Designing a minibinder for FliJ

The target is FliJ, a flagellar protein from Betaproteobacteria. Its site is helical, combining the nonpolar L3, L10, L13, F120, W123 and A126 with Y115 and the charged K6, K9, K119, R122, E127 and R130.

Target sequence: MPLWHKGRKLLTLSERKTQIQQRLLSLQMQAVATQEAQLLVIETSLLNVQTTLKAQCLNAIAVSKAQLFEHRRQQAVLLSEIQKLRLEQLQCKQQCELLKEQLETIRIRLRELDYKTMKFERWTQAEKQRWNLQALSSEEAEGQETMPWRGLSY

Starting binder, 77 residues: MSDDREFSPEQVEVMSRVVDISPEDIRAFIAIFNYYLDSDDEFPLGGMYDYAERVLGLPRSTIRRLVDAYLDALLKE

Computed backbone of the complex, before any changes:
């Protein structure tokens, strides 16, 4: 088997590795988008609860002990919900950051694989040209003596 | 590919038996060929064979057999 044929077989394996990394990239992009959508839901909920709390504080009128207690209870529920949502927001932001770091790692690995594949493809093509030139020289010399190193080291 | 190009001592011994070349010369060849494949420069194929022939003191036909064994080792992975 000529050297350039073996080179093409290795290029086929490299192309399969590239396809695997491209699928991993697509899945990771999807994971980032899903997490970002969740962050938007949390931020929207937080804004809604904060707006509700502001409106209740501005409109609070208590004329009885029962009304004052109920206003305090509602305010405590809203403040508790805000604290819960802020914790969820922080956790979601940290997860987004982690997923984006992983995405960049996949992108770097794919660039490196593409570069190495390109260099190996160049070697394979040069070896194919050397093989073809040597085969042509052998055809031309079939009835004659020929020099064994016809400058085909290339 | 760079991870695949880090040949184990067992792989070097197999190549040494196939090509009948010392394991030390096999390792030196692997380093030369890996450098050539990873170089950013336009490095002509003849330049790699000329360099390896000069540095290793081996005939060009032997350098081609080393390339062949190198590729066979990768294809068996």
């Amino acid at each position: 088997m000529p050297l350039w044929h073996k080179g093409r077989k290795l290029l086929t394996l490299s192309e399969r590795k590239t396809q695997i990394q491209q699928r991993l990239l697509s899945l990771q992009m999807q994971a980032v988008a899903t997490q970002e959508a969740q962050l938007l839901v949390i931020e929207t909920s937080l804004l809604n609860v904060q707006t509700t709390l502001k409106a209740q504080c501005l409109n609070a009128i208590a004329v009885s002990k029962a009304q004052l207690f109920e206003h305090r209870r509602q305010q405590a529920v809203l403040l508790s919900e805000i604290q819960k949502l802020r914790l969820e927001q922080l956790q979601c932001k940290q997860q987004c950051e982690l997923l984006k770091e992983q995405l960049e790692t996949i992108r770097i690995r794919l660039r490196e694989l593409d570069y190495k594949t390109m260099k190996f493809e160049r070697w394979t093509q040069a070896e194919k040209q050397r093989w073809n030139l040597q085969a042509l020289s052998s055809e031309e010399a079939e009835g004659q003596e020929t020099m064994p190193w016809r400058g085909l080291s290339y | 590919m760079s991870d695949d190009r880090e040949f184990s001592p067992e792989q070097v011994e197999v190549m040494s038996r196939v090509v009948d070349i010392s394991p030390e010369d096999i390792r030196a060849f692997i380093a030369i060929f890996n450098y050539y494949l990873d170089s950013d420069d336009e490095f002509p194929l003849g330049g790699m064979y000329d360099y390896a022939e000069r540095v290793l003191g081996l005939p060009r036909s032997t350098i081609r057999r080393l390339v062949d064994a190198y590729l066979d080792a990768l294809l068996k992975e």

All structures and binding changes here are computed, not measured. Substitutions are always in the binder, and each round is compared with the baseline, the best design so far.

1. Y49H/R64K/L75R alters two partners of target E127 and a leucine resting on target K6, K9 and L10. True or false: binding changes very little. Prediction: false; it deteriorates sharply. No reliable pose emerges. R75 may be repelled by the lysines, though the substitutions cannot be separated.

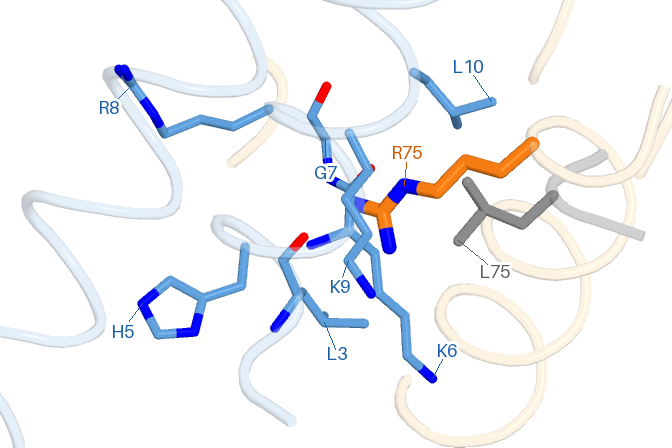
L75R near target K6, K9 and L10, overlaid on the earlier pose, with the old side chain gray, the new orange and target residues blue. Only one of the repeated predictions is pictured each time, with dashes for its possible hydrogen bonds; the discussion ignores those that don't recur across predictions.

2. L37Q/D38M/L71S replaces two leucines touching target F120 and W123, plus an aspartate grazing target Y115. Would you expect this to destabilise the complex? Prediction: yes, severely. The binder cannot be placed with confidence, probably because polar side chains cover the aromatic rings poorly.

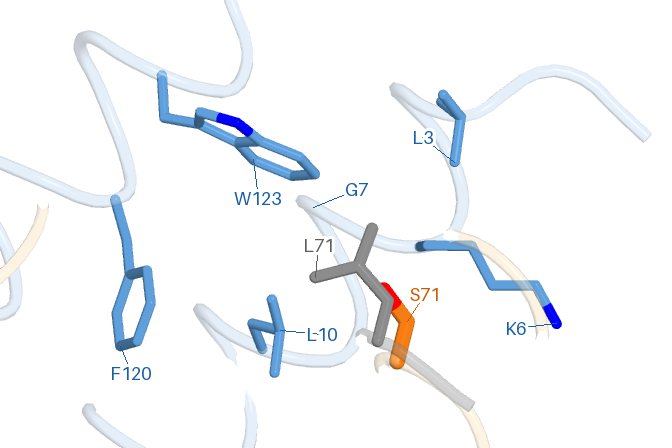
L71S near target L10, F120 and W123.

3. In D41G/R60E/L75I, D41 has a backbone hydrogen bond to target K119, R60 has no steady partner, and L75 meets target K6, K9 and L10. Does the interaction weaken? Prediction: no, it tightens, and this becomes the baseline. The pose shifts: E60 forms a salt bridge with target R130, I75 trades target K6 for L13, and binder D38 pairs with target K119. Better charge matching and nonpolar coverage may both contribute.

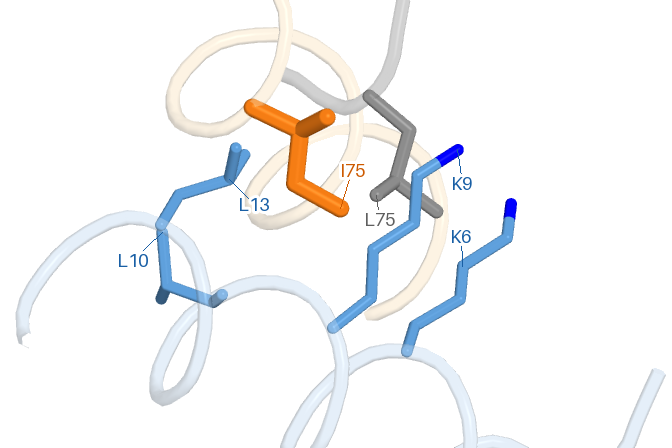
L75I with target K6, K9, L10 and L13.

4. D50R/R64E reverses two charges. D50 has no regular contact, while R64 touches target L3 and pairs with E127. True or false: binding changes very little. Prediction: false; it deteriorates greatly, leaving no dependable pose. E64 may repel target E127, although R50 could also be responsible.

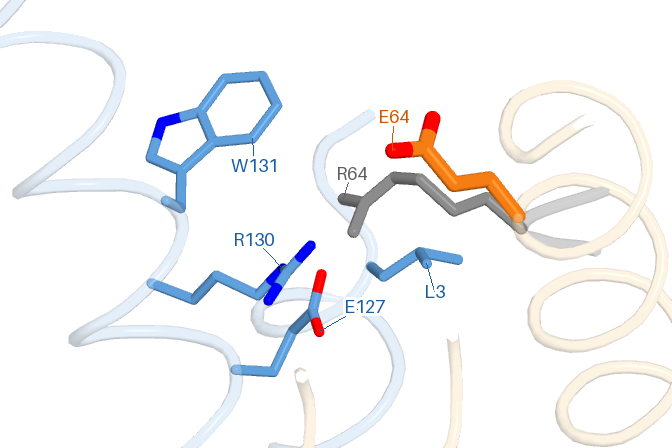
R64E near target L3, E127 and R130, overlaid on the earlier pose.

5. D40G/D68S removes salt bridges to target R122 and K6, respectively. Would you expect this to destabilise the complex? Prediction: no, it is likely stabilised, and both substitutions are kept. G40 only brushes target R122, while S68 hydrogen-bonds to target K6 and binder D72 now packs against that lysine. The contacts do not clearly explain the gain, but these bridges appear dispensable.

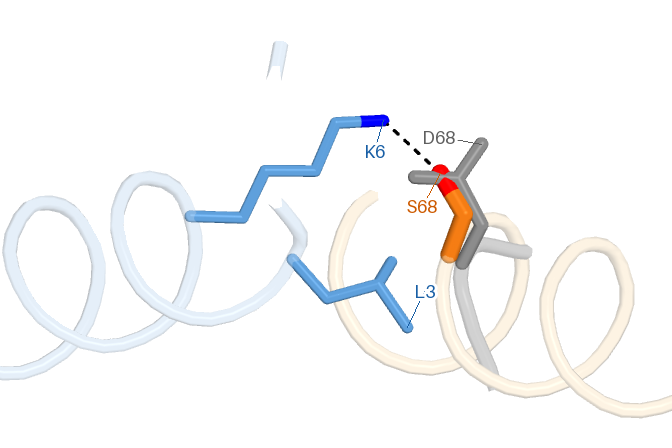
D68S with target L3 and K6.

6. In F33L/L45G/D72E, F33 lies on target W123, L45 covers target A126, E127 and R130, and D72 pairs with target K6. Does the interaction weaken? Prediction: yes, greatly. No convincing complex forms. Glycine removes a packing side chain and may loosen helix 3, making it a plausible cause.

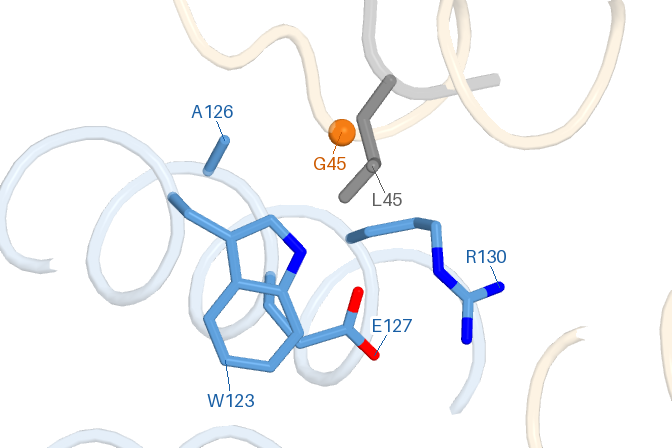
L45G near target A126, E127 and R130.

7. F7V/E60R/I75L changes a loop residue with no steady contact and restores the original residues opposite target R130 and L13. True or false: binding changes very little. Prediction: false; it deteriorates. The bridge to target R130 and the contact with L13 vanish, along with some packing on F120. This supports E60 and I75 as a pair without isolating either.

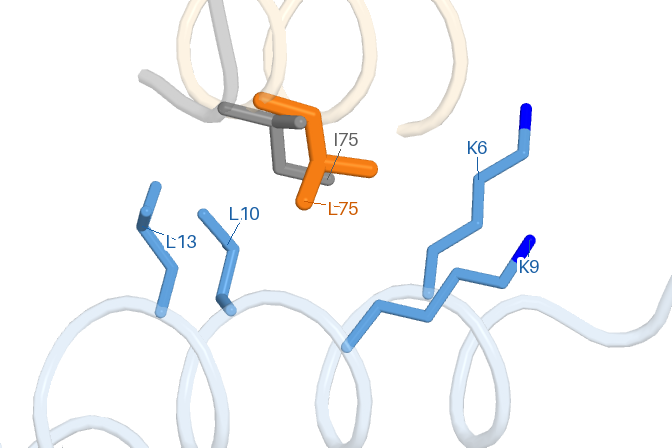
I75L with target K9, L10 and L13.

8. In D38G/L45S/Y49D, D38 bonds to target Y115 and K119, while L45 and Y49 both contact target E127 and R130. Would you expect this to destabilise the complex? Prediction: yes, markedly. G38 loses both bonds, and S45 and D49 lose steady contact altogether. Helix 3 probably needs larger side chains to reach the target.

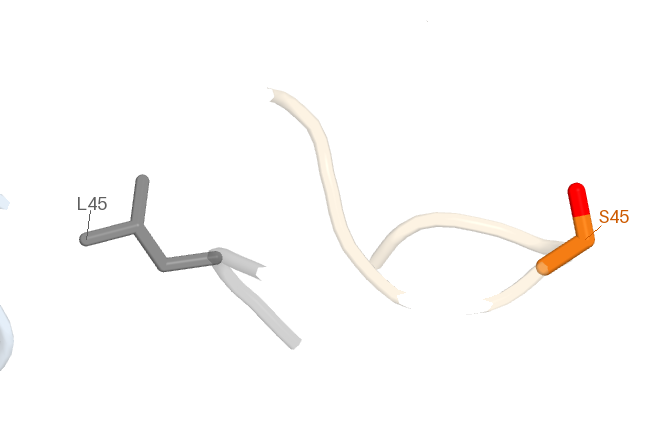
L45S, with the old binder overlaid on the new pose and no target residue near enough to draw.

9. F33H/L71F/E77R changes two residues on target W123 and a terminal residue without a steady partner. Does the interaction weaken? Prediction: yes, drastically, and the pose is uncertain. Histidine may be too polar here, or a rigid ring at 71 may crowd the interface.

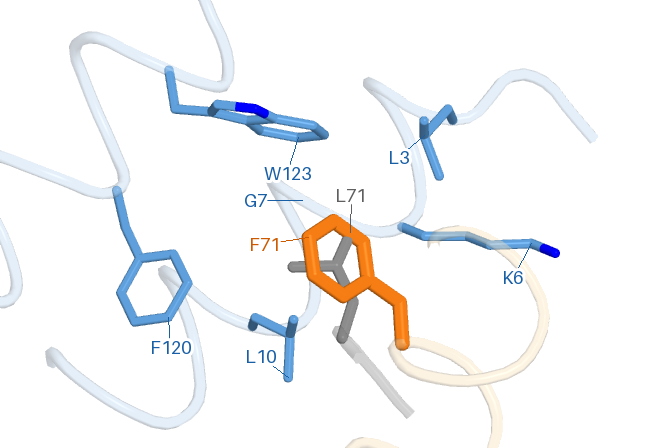
L71F near target K6, F120 and W123.

10. In M1S/L45P/L71V, M1 has no lasting contact, L45 covers target A126, E127 and R130, and L71 meets target K6, F120 and W123. True or false: binding changes very little. Prediction: false; it deteriorates. P45 loses its contacts, and V71 keeps target K6 and W123 but not F120. Either loss could matter, and proline may also distort helix 3.

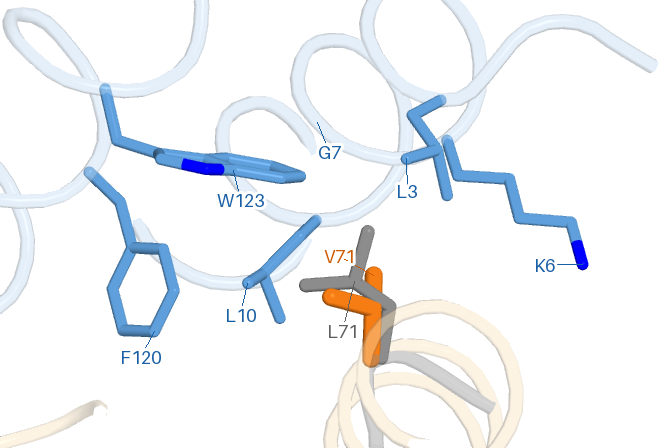
L71V with target K6, F120 and W123.

11. In D4Y/G41R/R64Y, D4 pairs with target K116 and K119, G41 grazes target R122, and R64 pairs with target E127. Would you expect this to destabilise the complex? Prediction: yes, it is likely destabilised. Y4 packs on target K116, K119 and F120, and Y64 hydrogen-bonds to target R130 and Q134. These gains apparently fail to offset the lost salt bridges, including that of binder E60.

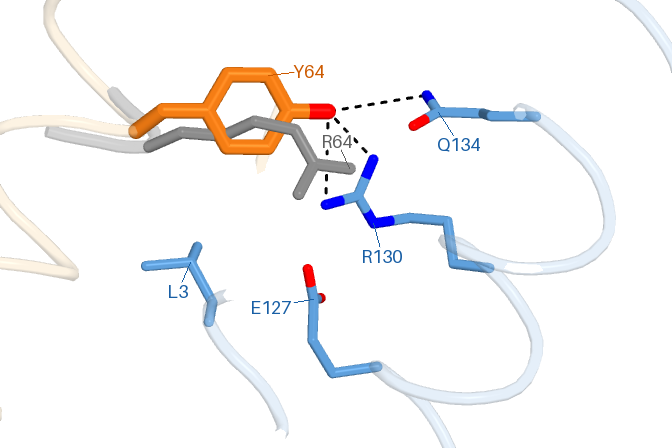
R64Y with target L3, R130 and Q134.

12. Y49L/R64S/E77M replaces a hydrogen-bond partner and a salt-bridge partner of target E127, plus the unengaged terminal residue. Does the interaction weaken? Prediction: no, it is essentially unaffected, and the baseline stands. L49 still packs on target R130, while S64 and M77 make only glancing contacts. Neither bond to target E127 seems essential, so nonpolar bulk may be what position 49 needs.

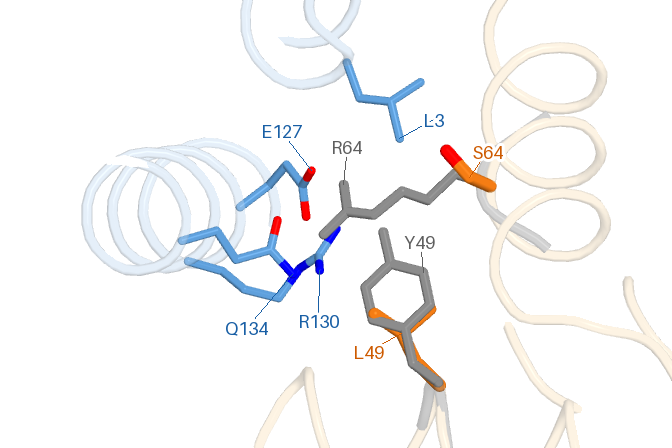
R64S and Y49L near target L3, E127 and R130.

13. R5A/F43M/L71V changes two loop residues lacking steady contacts and the leucine on target K6, F120 and W123. True or false: binding changes very little. Prediction: false; it improves, giving a new baseline. V71 touches target K6, L10 and W123, while A5 and M43 remain unengaged and could act indirectly. Since valine is tolerated here, L45P becomes the likelier cause of the decline in round 10.

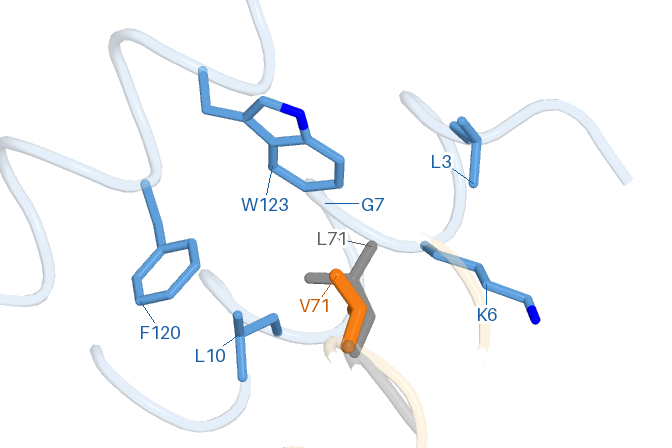
L71V with target K6, L10 and W123.

14. In Y36I/L37Y/G41D, Y36 rests on target W123, L37 meets target K119, F120 and W123, and G41 skims target R122. Would you expect this to destabilise the complex? Prediction: yes, strongly. No trustworthy pose remains. Exchanging aromatic and aliphatic shapes may spoil the fit around the tryptophan.

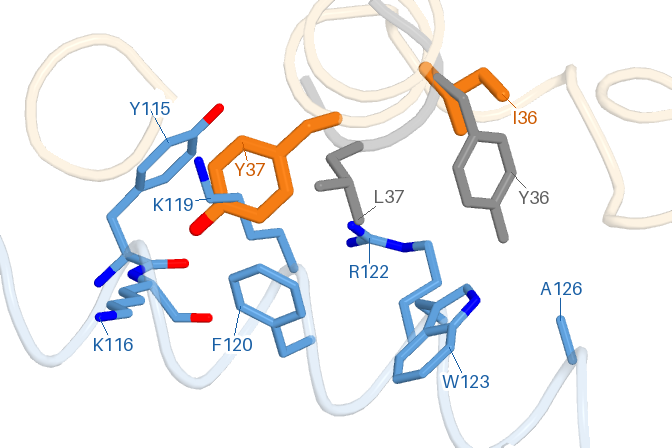
L37Y and Y36I near target K119, F120 and W123, overlaid on the earlier pose.

15. In M1S/A52S/V67A, M1 now touches target Y115, A52 has no steady partner, and V67 spans target L3 and W123. Does the interaction weaken? Prediction: yes, greatly. None of the new residues holds a contact, and binder I75 slips off target L13. Alanine is probably too short to fill valine's place, though the other substitutions may contribute.

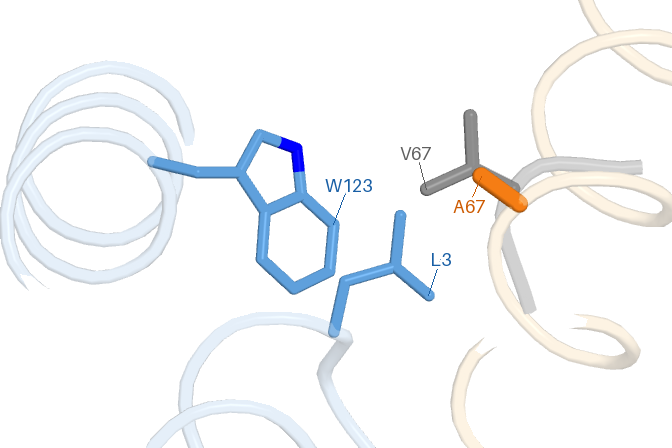
V67A near target L3 and W123.

16. R64K/V71M changes an arginine on target L3 and a valine on target K6, L10 and W123. True or false: binding changes very little. Prediction: true, so the baseline stays. K64 still touches target L3, and M71 adds target F120 without evident benefit. Position 71 seems to accept several aliphatic shapes.

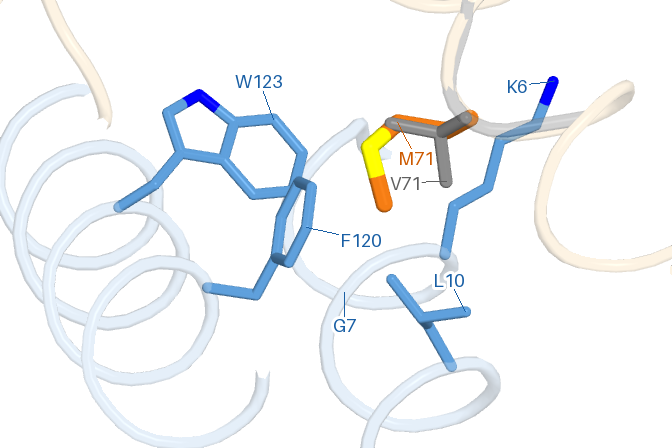
V71M with target K6, L10, F120 and W123.

17. In Y36F/Y49R/L74F, Y36 lies on target W123, Y49 contacts target E127 and R130, and L74 touches target L10 and F120. Would you expect this to destabilise the complex? Prediction: yes, severely. The binder has no well-defined placement. R49 may repel target R130, or F74 may be too bulky.

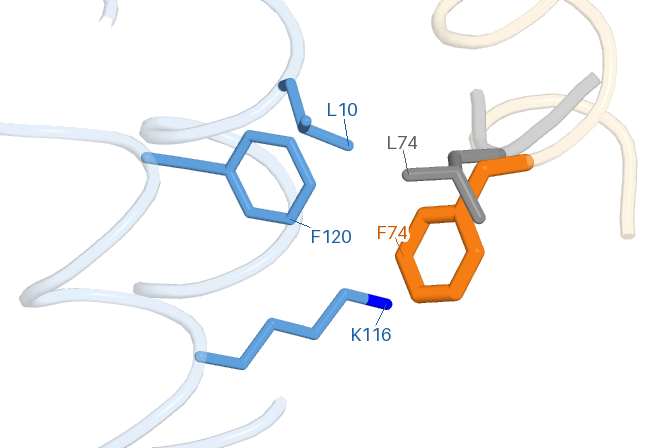
L74F near target L10 and F120, overlaid on the earlier pose.

The best design comes from round 13 and carries R5A/D40G/D41G/F43M/R60E/D68S/L71V/L75I. Its modelled interface is confident, and its predicted binding is far better than that of the starting binder.

Final sequence: MSDDAEFSPEQVEVMSRVVDISPEDIRAFIAIFNYYLDSGGEMPLGGMYDYAERVLGLPESTIRRLVSAYVDALIKE

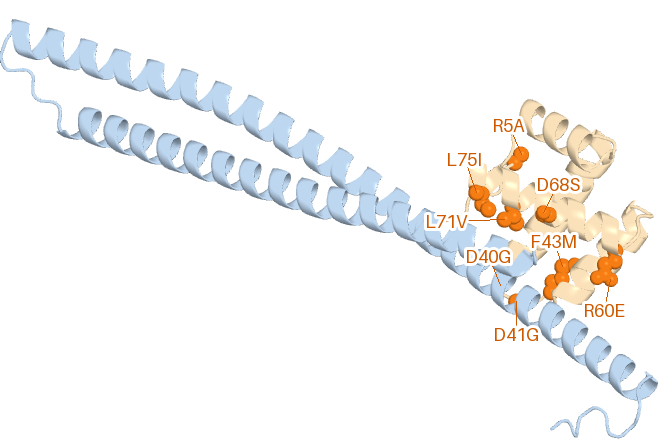
The final complex, with the target pale blue, the binder pale orange and the changed side chains as orange spheres.

The predictions favor nonpolar coverage of target W123 and F120, supplied by binder F33, Y36, L37, V67, Y70, V71 and L74. Position 71 suits valine, leucine or methionine, and I75 extends the patch to target L13. Helix 3 does best with leucine at 45 and tyrosine or leucine at 49. Around this core, the favored design sets binder D38, E60 and D72 against target K119, R130 and K6, with a small polar residue at 68 and glycines at 40 and 41. Binder position 64 tolerates lysine or serine.

Because substitutions come in groups, the cautions are inferences. The predictions argue against polar residues in the core, shortening 45 or 67, proline at 45, new aromatic rings at 37, 71 or 74, and like charges facing each other across the interface.